User: The target is a Cro/Cl family transcriptional regulator from Enterobacterales.

Target sequence: MQETIQQKIISLCGSQSELARRLGKNSQTVSVWFRTQVASTEVINASRALEWQVTPHELRPDLYPNPTDGLPSQQA

Starting nanobody sequence: QLQLVESGGGLVQAGGSMRLSCAASRNIEYATVGWHRQAPGKQRELVAKIFFDEITYADSVKGRFTISRDNTKNTVYLQMNSLKVEDTAVYYCAAREVGSTEDYWGQGTQVTVSS

Computed backbone of the complex, before any changes:
Amino acid sequence: MQETIQQKIISLCGSQSELARRLGKNSQTVSVWFRTQVASTEVINASRALEWQVTPHELRPDLYPNPTDGLPSQQA
Amino acid sequence: QLQLVESGGGLVQAGGSMRLSCAASRNIEYATVGWHRQAPGKQRELVAKIFFDEITYADSVKGRFTISRDNTKNTVYLQMNSLKVEDTAVYYCAAREVGSTEDYWGQGTQVTVSS
Repeated sequence: MQETIQQKIISLCGSQSELARRLGKNSQTVSVWFRTQVASTEVINASRALEWQVTPHELRPDLYPNPTDGLPSQQA
Repeated sequence: QLQLVESGGGLVQAGGSMRLSCAASRNIEYATVGWHRQAPGKQRELVAKIFFDEITYADSVKGRFTISRDNTKNTVYLQMNSLKVEDTAVYYCAAREVGSTEDYWGQGTQVTVSS
């Protein structure tokens, strides 16, 4: 995970443990994400838990190449 | 700069209804827009927020208040039904664009519910 995105996440929720609590994950799972990357199945969930202040594109630009990819449906 | 202007507040009797509007100075399609309120002597609290089809309500207003948006008018609404005296507060509109950590706030509109 990019260091600037790591710092943004911590400023928004306070700790890796708090992000884990929001997601219903243990803190070790989130700690692994910070050293590597957010799991592909959890990118949308992580972005939502961060109130969309960190987008799916910012978390995983390899999976969400456009800035608005992974945001909720605009028509729903 | 994003500017937000609230309107629609006033005096209403308990059990009544009122609709608040939050007009934005530019497009807010990619923003979370929320209504907050602050009663005298109390901390400001979230009432409702909307981002696309994702809506959140405070427990104290569920079933009575409805948030909605009209992106063609850059406006978000709060329909308040079955009003109670404890709903009396200054209501603030706030917006935060996707990917931003910065919030924009309106000046607030007073809602007073009399028994």

Reply: Every structure and binding outcome here is predicted from a modeled interface, not measured.

User: What does E29V in the binder's CDR1 do?

Reply: Predicted affinity rises, and this variant becomes the parent for the next step. Glutamate and valine both only graze target Q74, so the contacts do not explain the gain.

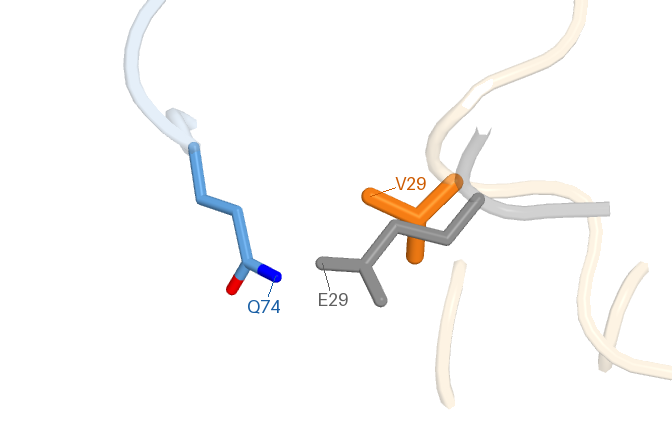
E29V is shown beside target Q74, with the old side chain gray, the new one orange and the target blue. Here and below, any dashes link polar atoms that lie close in one sampled model; only those that persist from model to model count as bonds in the text.

User: How does T101S in CDR3 fare?

Reply: Predicted affinity falls, so threonine stays. Binder T101 rests against L12 in a target helix, whereas serine loses that contact and just brushes target Q53. Threonine's extra methyl group probably helps it fit against the leucine.

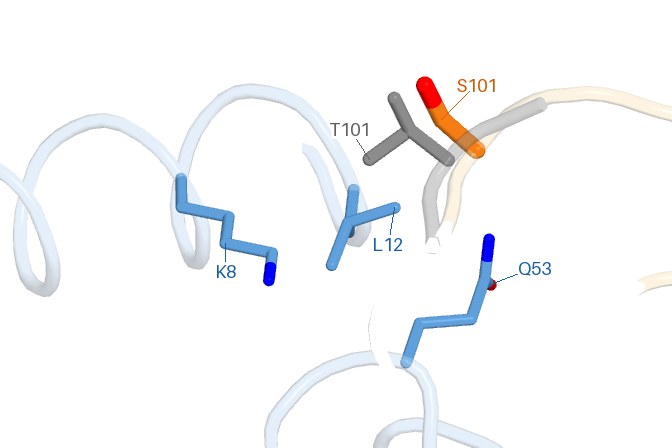
T101S is shown with target K8, L12 and Q53.

User: What about F52L in CDR2?

Reply: With leucine, predicted affinity falls, and the parent is kept. Binder F52 lies along P72, S73 and Q74 in a target loop, and leucine keeps only P72 and Q74. Elsewhere, binder Y30 gains a hydrogen bond to target Q74, and binder D53 gains packing and a backbone hydrogen bond with target S73, while binder E54 loses its hydrogen bond to target W52. The gains apparently do not offset losing that bond and the ring's broad surface.

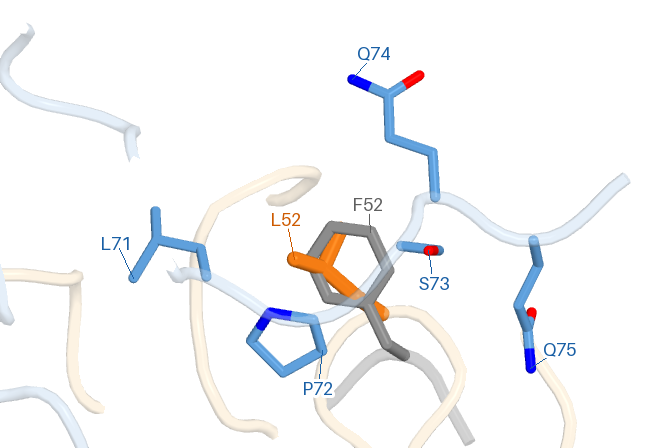
F52L appears beside the target stretch from L71 to Q75.

User: And G99Y in CDR3?

Reply: Predicted affinity falls sharply, so glycine stays. The backbone of binder G99 hydrogen-bonds to target K8 and to the backbone of target W52. The tyrosine variant has no reliable modeled placement, but such a close backbone approach may leave little room for a side chain.

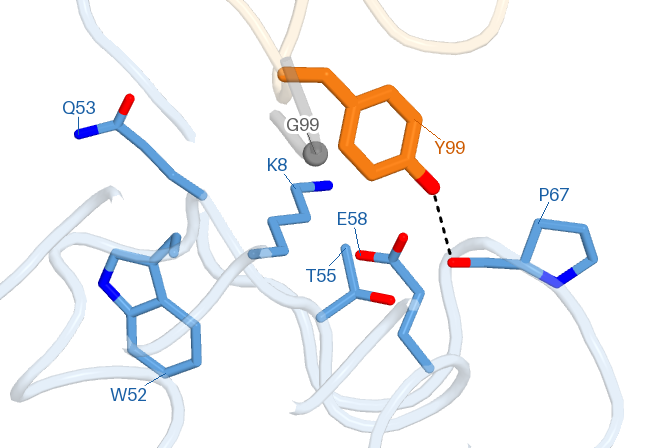
G99Y is drawn among target K8, W52, Q53, T55, E58 and P67.

User: What happens with R96D, also in CDR3?

Reply: There is a large fall in predicted affinity, and the substitution is dropped. Binder R96 leans on target Q53 and hydrogen-bonds to it. How the aspartate variant would sit is uncertain, though a shorter side chain of opposite charge plausibly cannot replace the arginine's contacts.

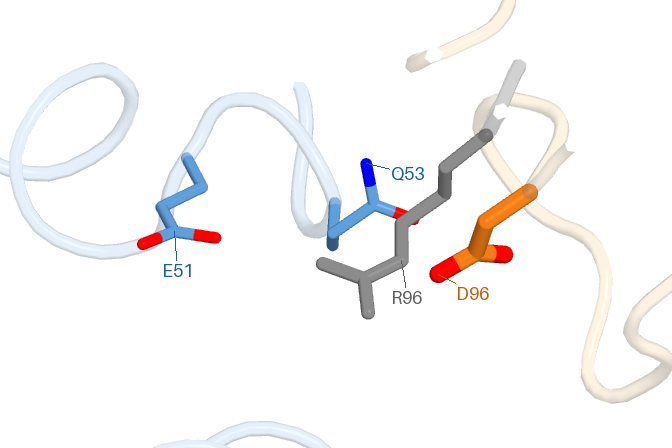
R96D is shown with target E51 and Q53.

User: How does F52Y compare with the parent?

Reply: Its predicted affinity falls, so phenylalanine remains. Tyrosine still covers target P72, S73 and Q74 and adds a hydrogen bond to the P72 backbone, so the contacts alone do not account for the loss. One possibility is that stripping water from the hydroxyl costs more than the bond returns.

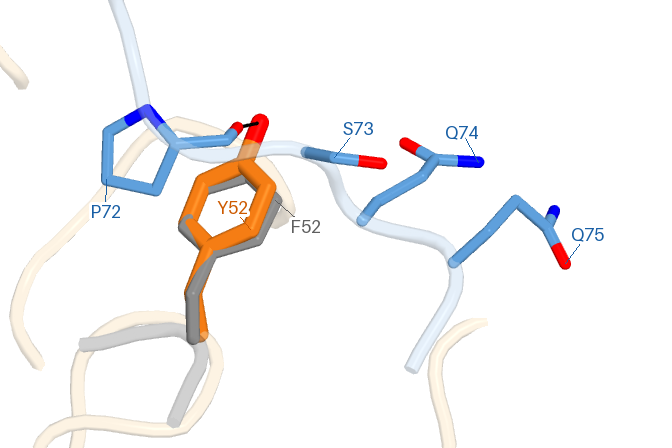
F52Y appears with target P72, S73, Q74 and Q75.

User: What does T101E do?

Reply: Predicted affinity falls, and the parent keeps threonine. Glutamate retains the contact with target L12 and also reaches target K8, which leaves the result unexplained by contacts. A compact, branched side chain may suit this helix surface better than a long, flexible, charged one.

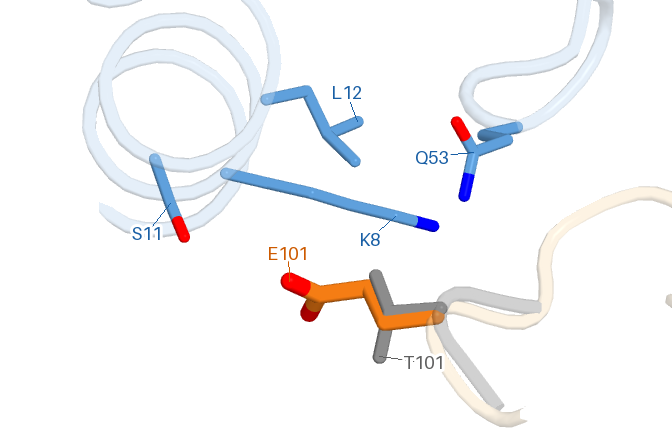
T101E is drawn with target K8, S11, L12 and Q53.

User: What about F51N in CDR2?

Reply: Predicted affinity falls steeply, so the parent stands. Binder F51 nestles against target W52 and P72, whose rings are good partners for an aromatic side chain. The variant cannot be placed with confidence, and small, polar asparagine probably cannot supply that nonpolar packing.

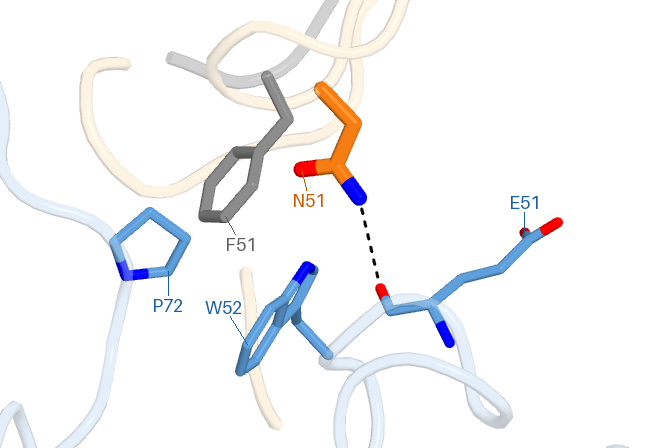
F51N is shown beside target E51, W52 and P72.

User: What is the outcome for G99T?

Reply: This step brings a large fall in predicted affinity and is not kept. The variant has no dependable bound arrangement to compare with glycine's backbone bonds to target K8 and W52. Even a modest, polar side chain seems hard to accommodate.

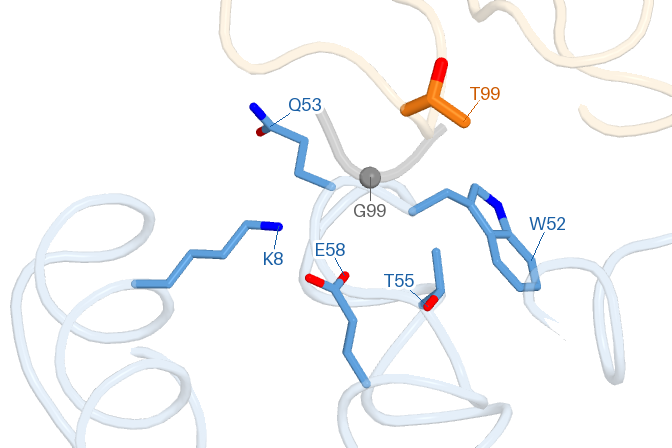
The G99T variant is laid onto the earlier design's pose, with target K8, W52, Q53, T55 and E58.

User: And G99I?

Reply: Predicted affinity falls far below the parent's, so glycine is retained. Placement is again uncertain, as is the fate of the bonds to target K8 and W52. Isoleucine, like threonine, branches next to the backbone and may restrict a loop shape that glycine adopts easily.

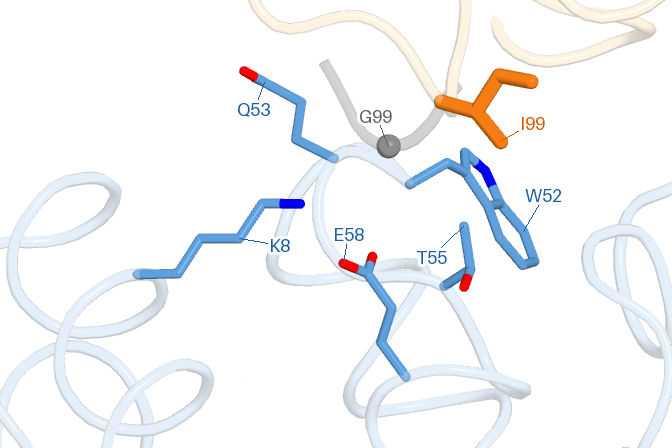
G99I appears among target K8, W52, Q53, T55 and E58.

User: Next door in CDR3, what does V98W do?

Reply: Predicted affinity falls sharply, and tryptophan is not carried forward. Binder V98 makes a nonpolar contact with target L71, while the variant yields no trustworthy complex. The large indole ring may be too bulky for the space.

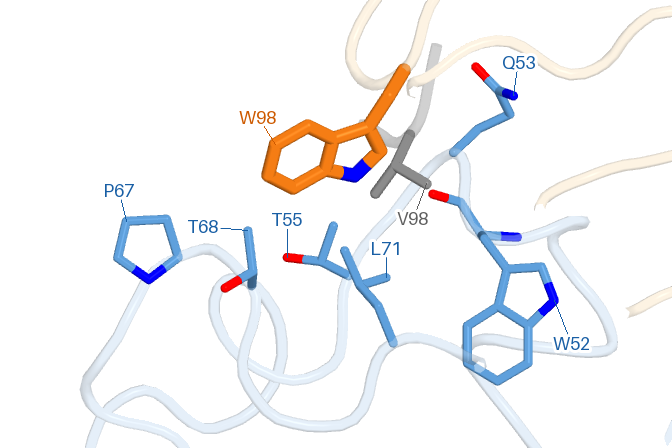
V98W is shown with target W52, Q53, T55, P67, T68 and L71.

User: How about V98A?

Reply: With alanine, predicted affinity rises, and the new parent carries E29V and V98A. Alanine meets target L71 just as valine does. The partner is unchanged, so the reason is uncertain, but a methyl group may make the contact with less crowding.

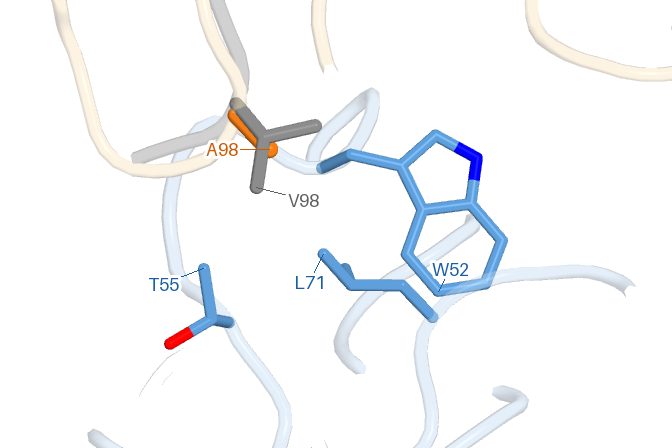
V98A is drawn beside target W52, T55 and L71.

User: What happens with A31F in CDR1?

Reply: Predicted affinity rises, so A31F joins E29V and V98A in the parent. Neither alanine nor phenylalanine touches the target consistently. The ring might support the binder's own loops, but the contacts offer no explanation.

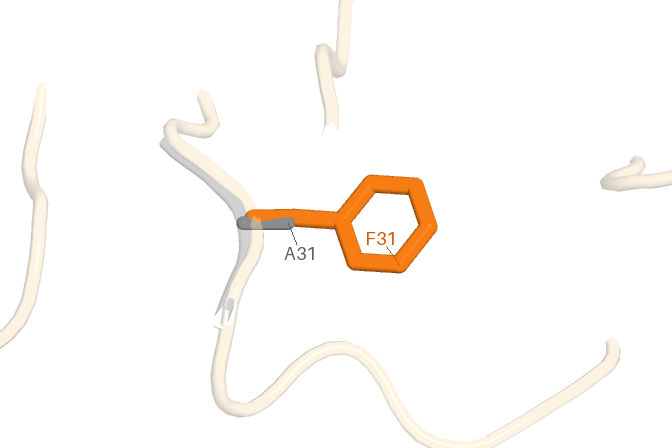
A31F is shown with no target residue near enough to draw.

User: On this parent, what does G99N do?

Reply: Predicted affinity falls a long way, and glycine stays. Asparagine preserves both backbone hydrogen bonds, to target K8 and W52, and binder E54 even gains packing against target R48. The contacts therefore do not explain the fall. Holding this backbone shape may strain a residue other than glycine.

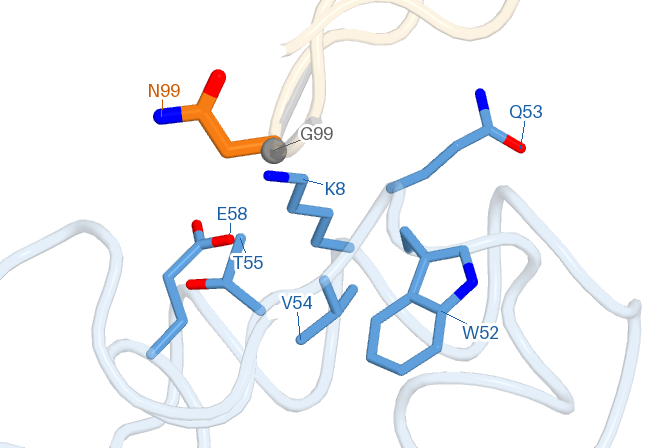
G99N appears with target K8, W52, Q53, V54, T55 and E58.

User: And G99F?

Reply: A steep fall in predicted affinity leaves the parent in place. Where glycine bonds to target K8 and W52, the phenylalanine variant has no convincing fit. Aromatic, branched and polar replacements all fare poorly, suggesting that the trouble is having a side chain here.

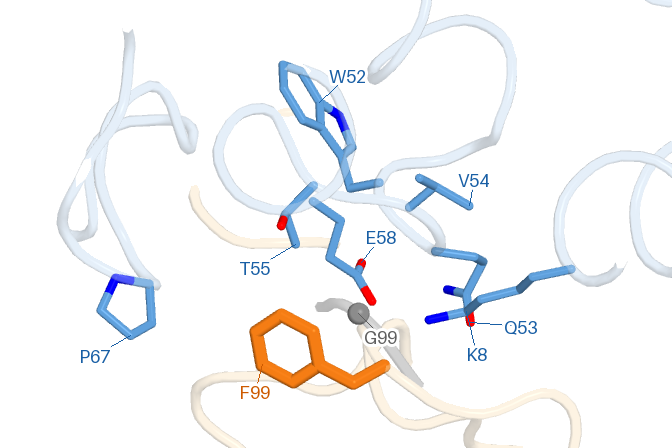
G99F is drawn among target K8, W52, Q53, V54, T55, E58 and P67.

User: How does F52D fare?

Reply: Predicted affinity falls heavily, so the substitution is discarded. Phenylalanine's packing along target P72, S73 and Q74 is lost, and aspartate makes no lasting target contact. A short, charged side chain probably favors water over this surface.

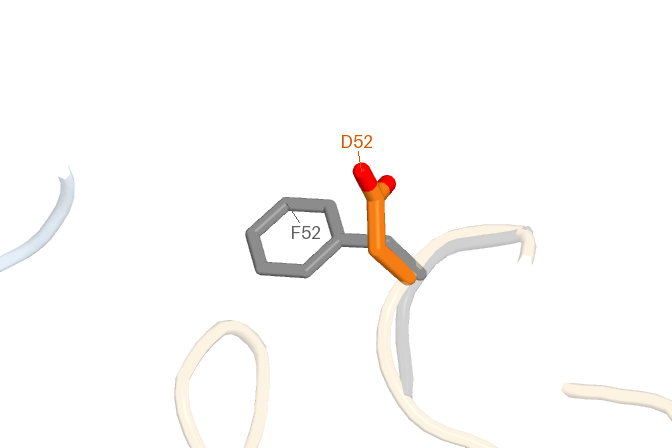
F52D is shown with the old binder laid onto the new pose and no target residue near enough to draw.

User: Which design is best overall?

Reply: It is the parent carrying E29V, A31F and V98A. Its predicted affinity is far above the starting design's, and its interface is modeled with moderate confidence.

Its sequence: QLQLVESGGGLVQAGGSMRLSCAASRNIVYFTVGWHRQAPGKQRELVAKIFFDEITYADSVKGRFTISRDNTKNTVYLQMNSLKVEDTAVYYCAAREAGSTEDYWGQGTQVTVSS

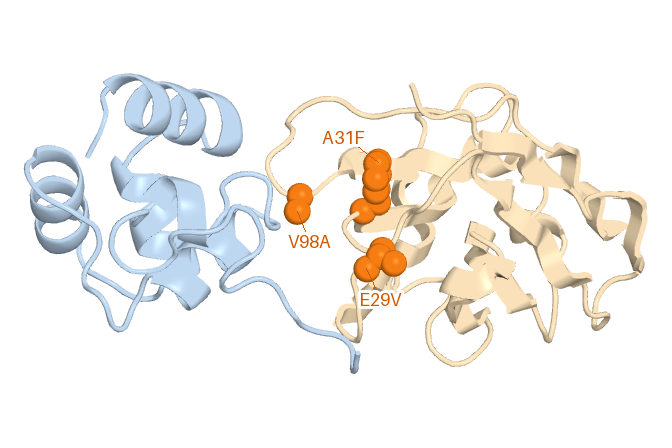
The whole final complex shows the target in pale blue and the binder in pale orange, with side chains that differ from the start as orange spheres.

User: What does this target want from a binder?

Reply: The predictions favor phenylalanine at binder positions 51 and 52, the first against target W52 and P72, the second along target P72 to Q74. In CDR3 they favor G99 for backbone bonds to target K8 and W52, small A98 against target L71, and T101 against target L12. They also favor long, positive R96, which in the best design rests on target Q53 and forms a salt bridge and a hydrogen bond with target E51. In CDR1, V29 and F31 are preferred despite little or no target contact.

The modeled interface also includes binder Y30 against target T68 and L71, a salt bridge from binder K49 to target E51, and binder E54 pairing with target R48 and hydrogen-bonding to target W52. No step tests those three binder positions.

The predictions argue most strongly against replacing binder G99, putting a bulky ring at 98, reversing the charge at 96, or trading the rings at 51 and 52 for small polar or charged groups. Leucine or tyrosine at 52 and serine or glutamate at 101 cost less predicted affinity but are still disfavored, even where they add contacts.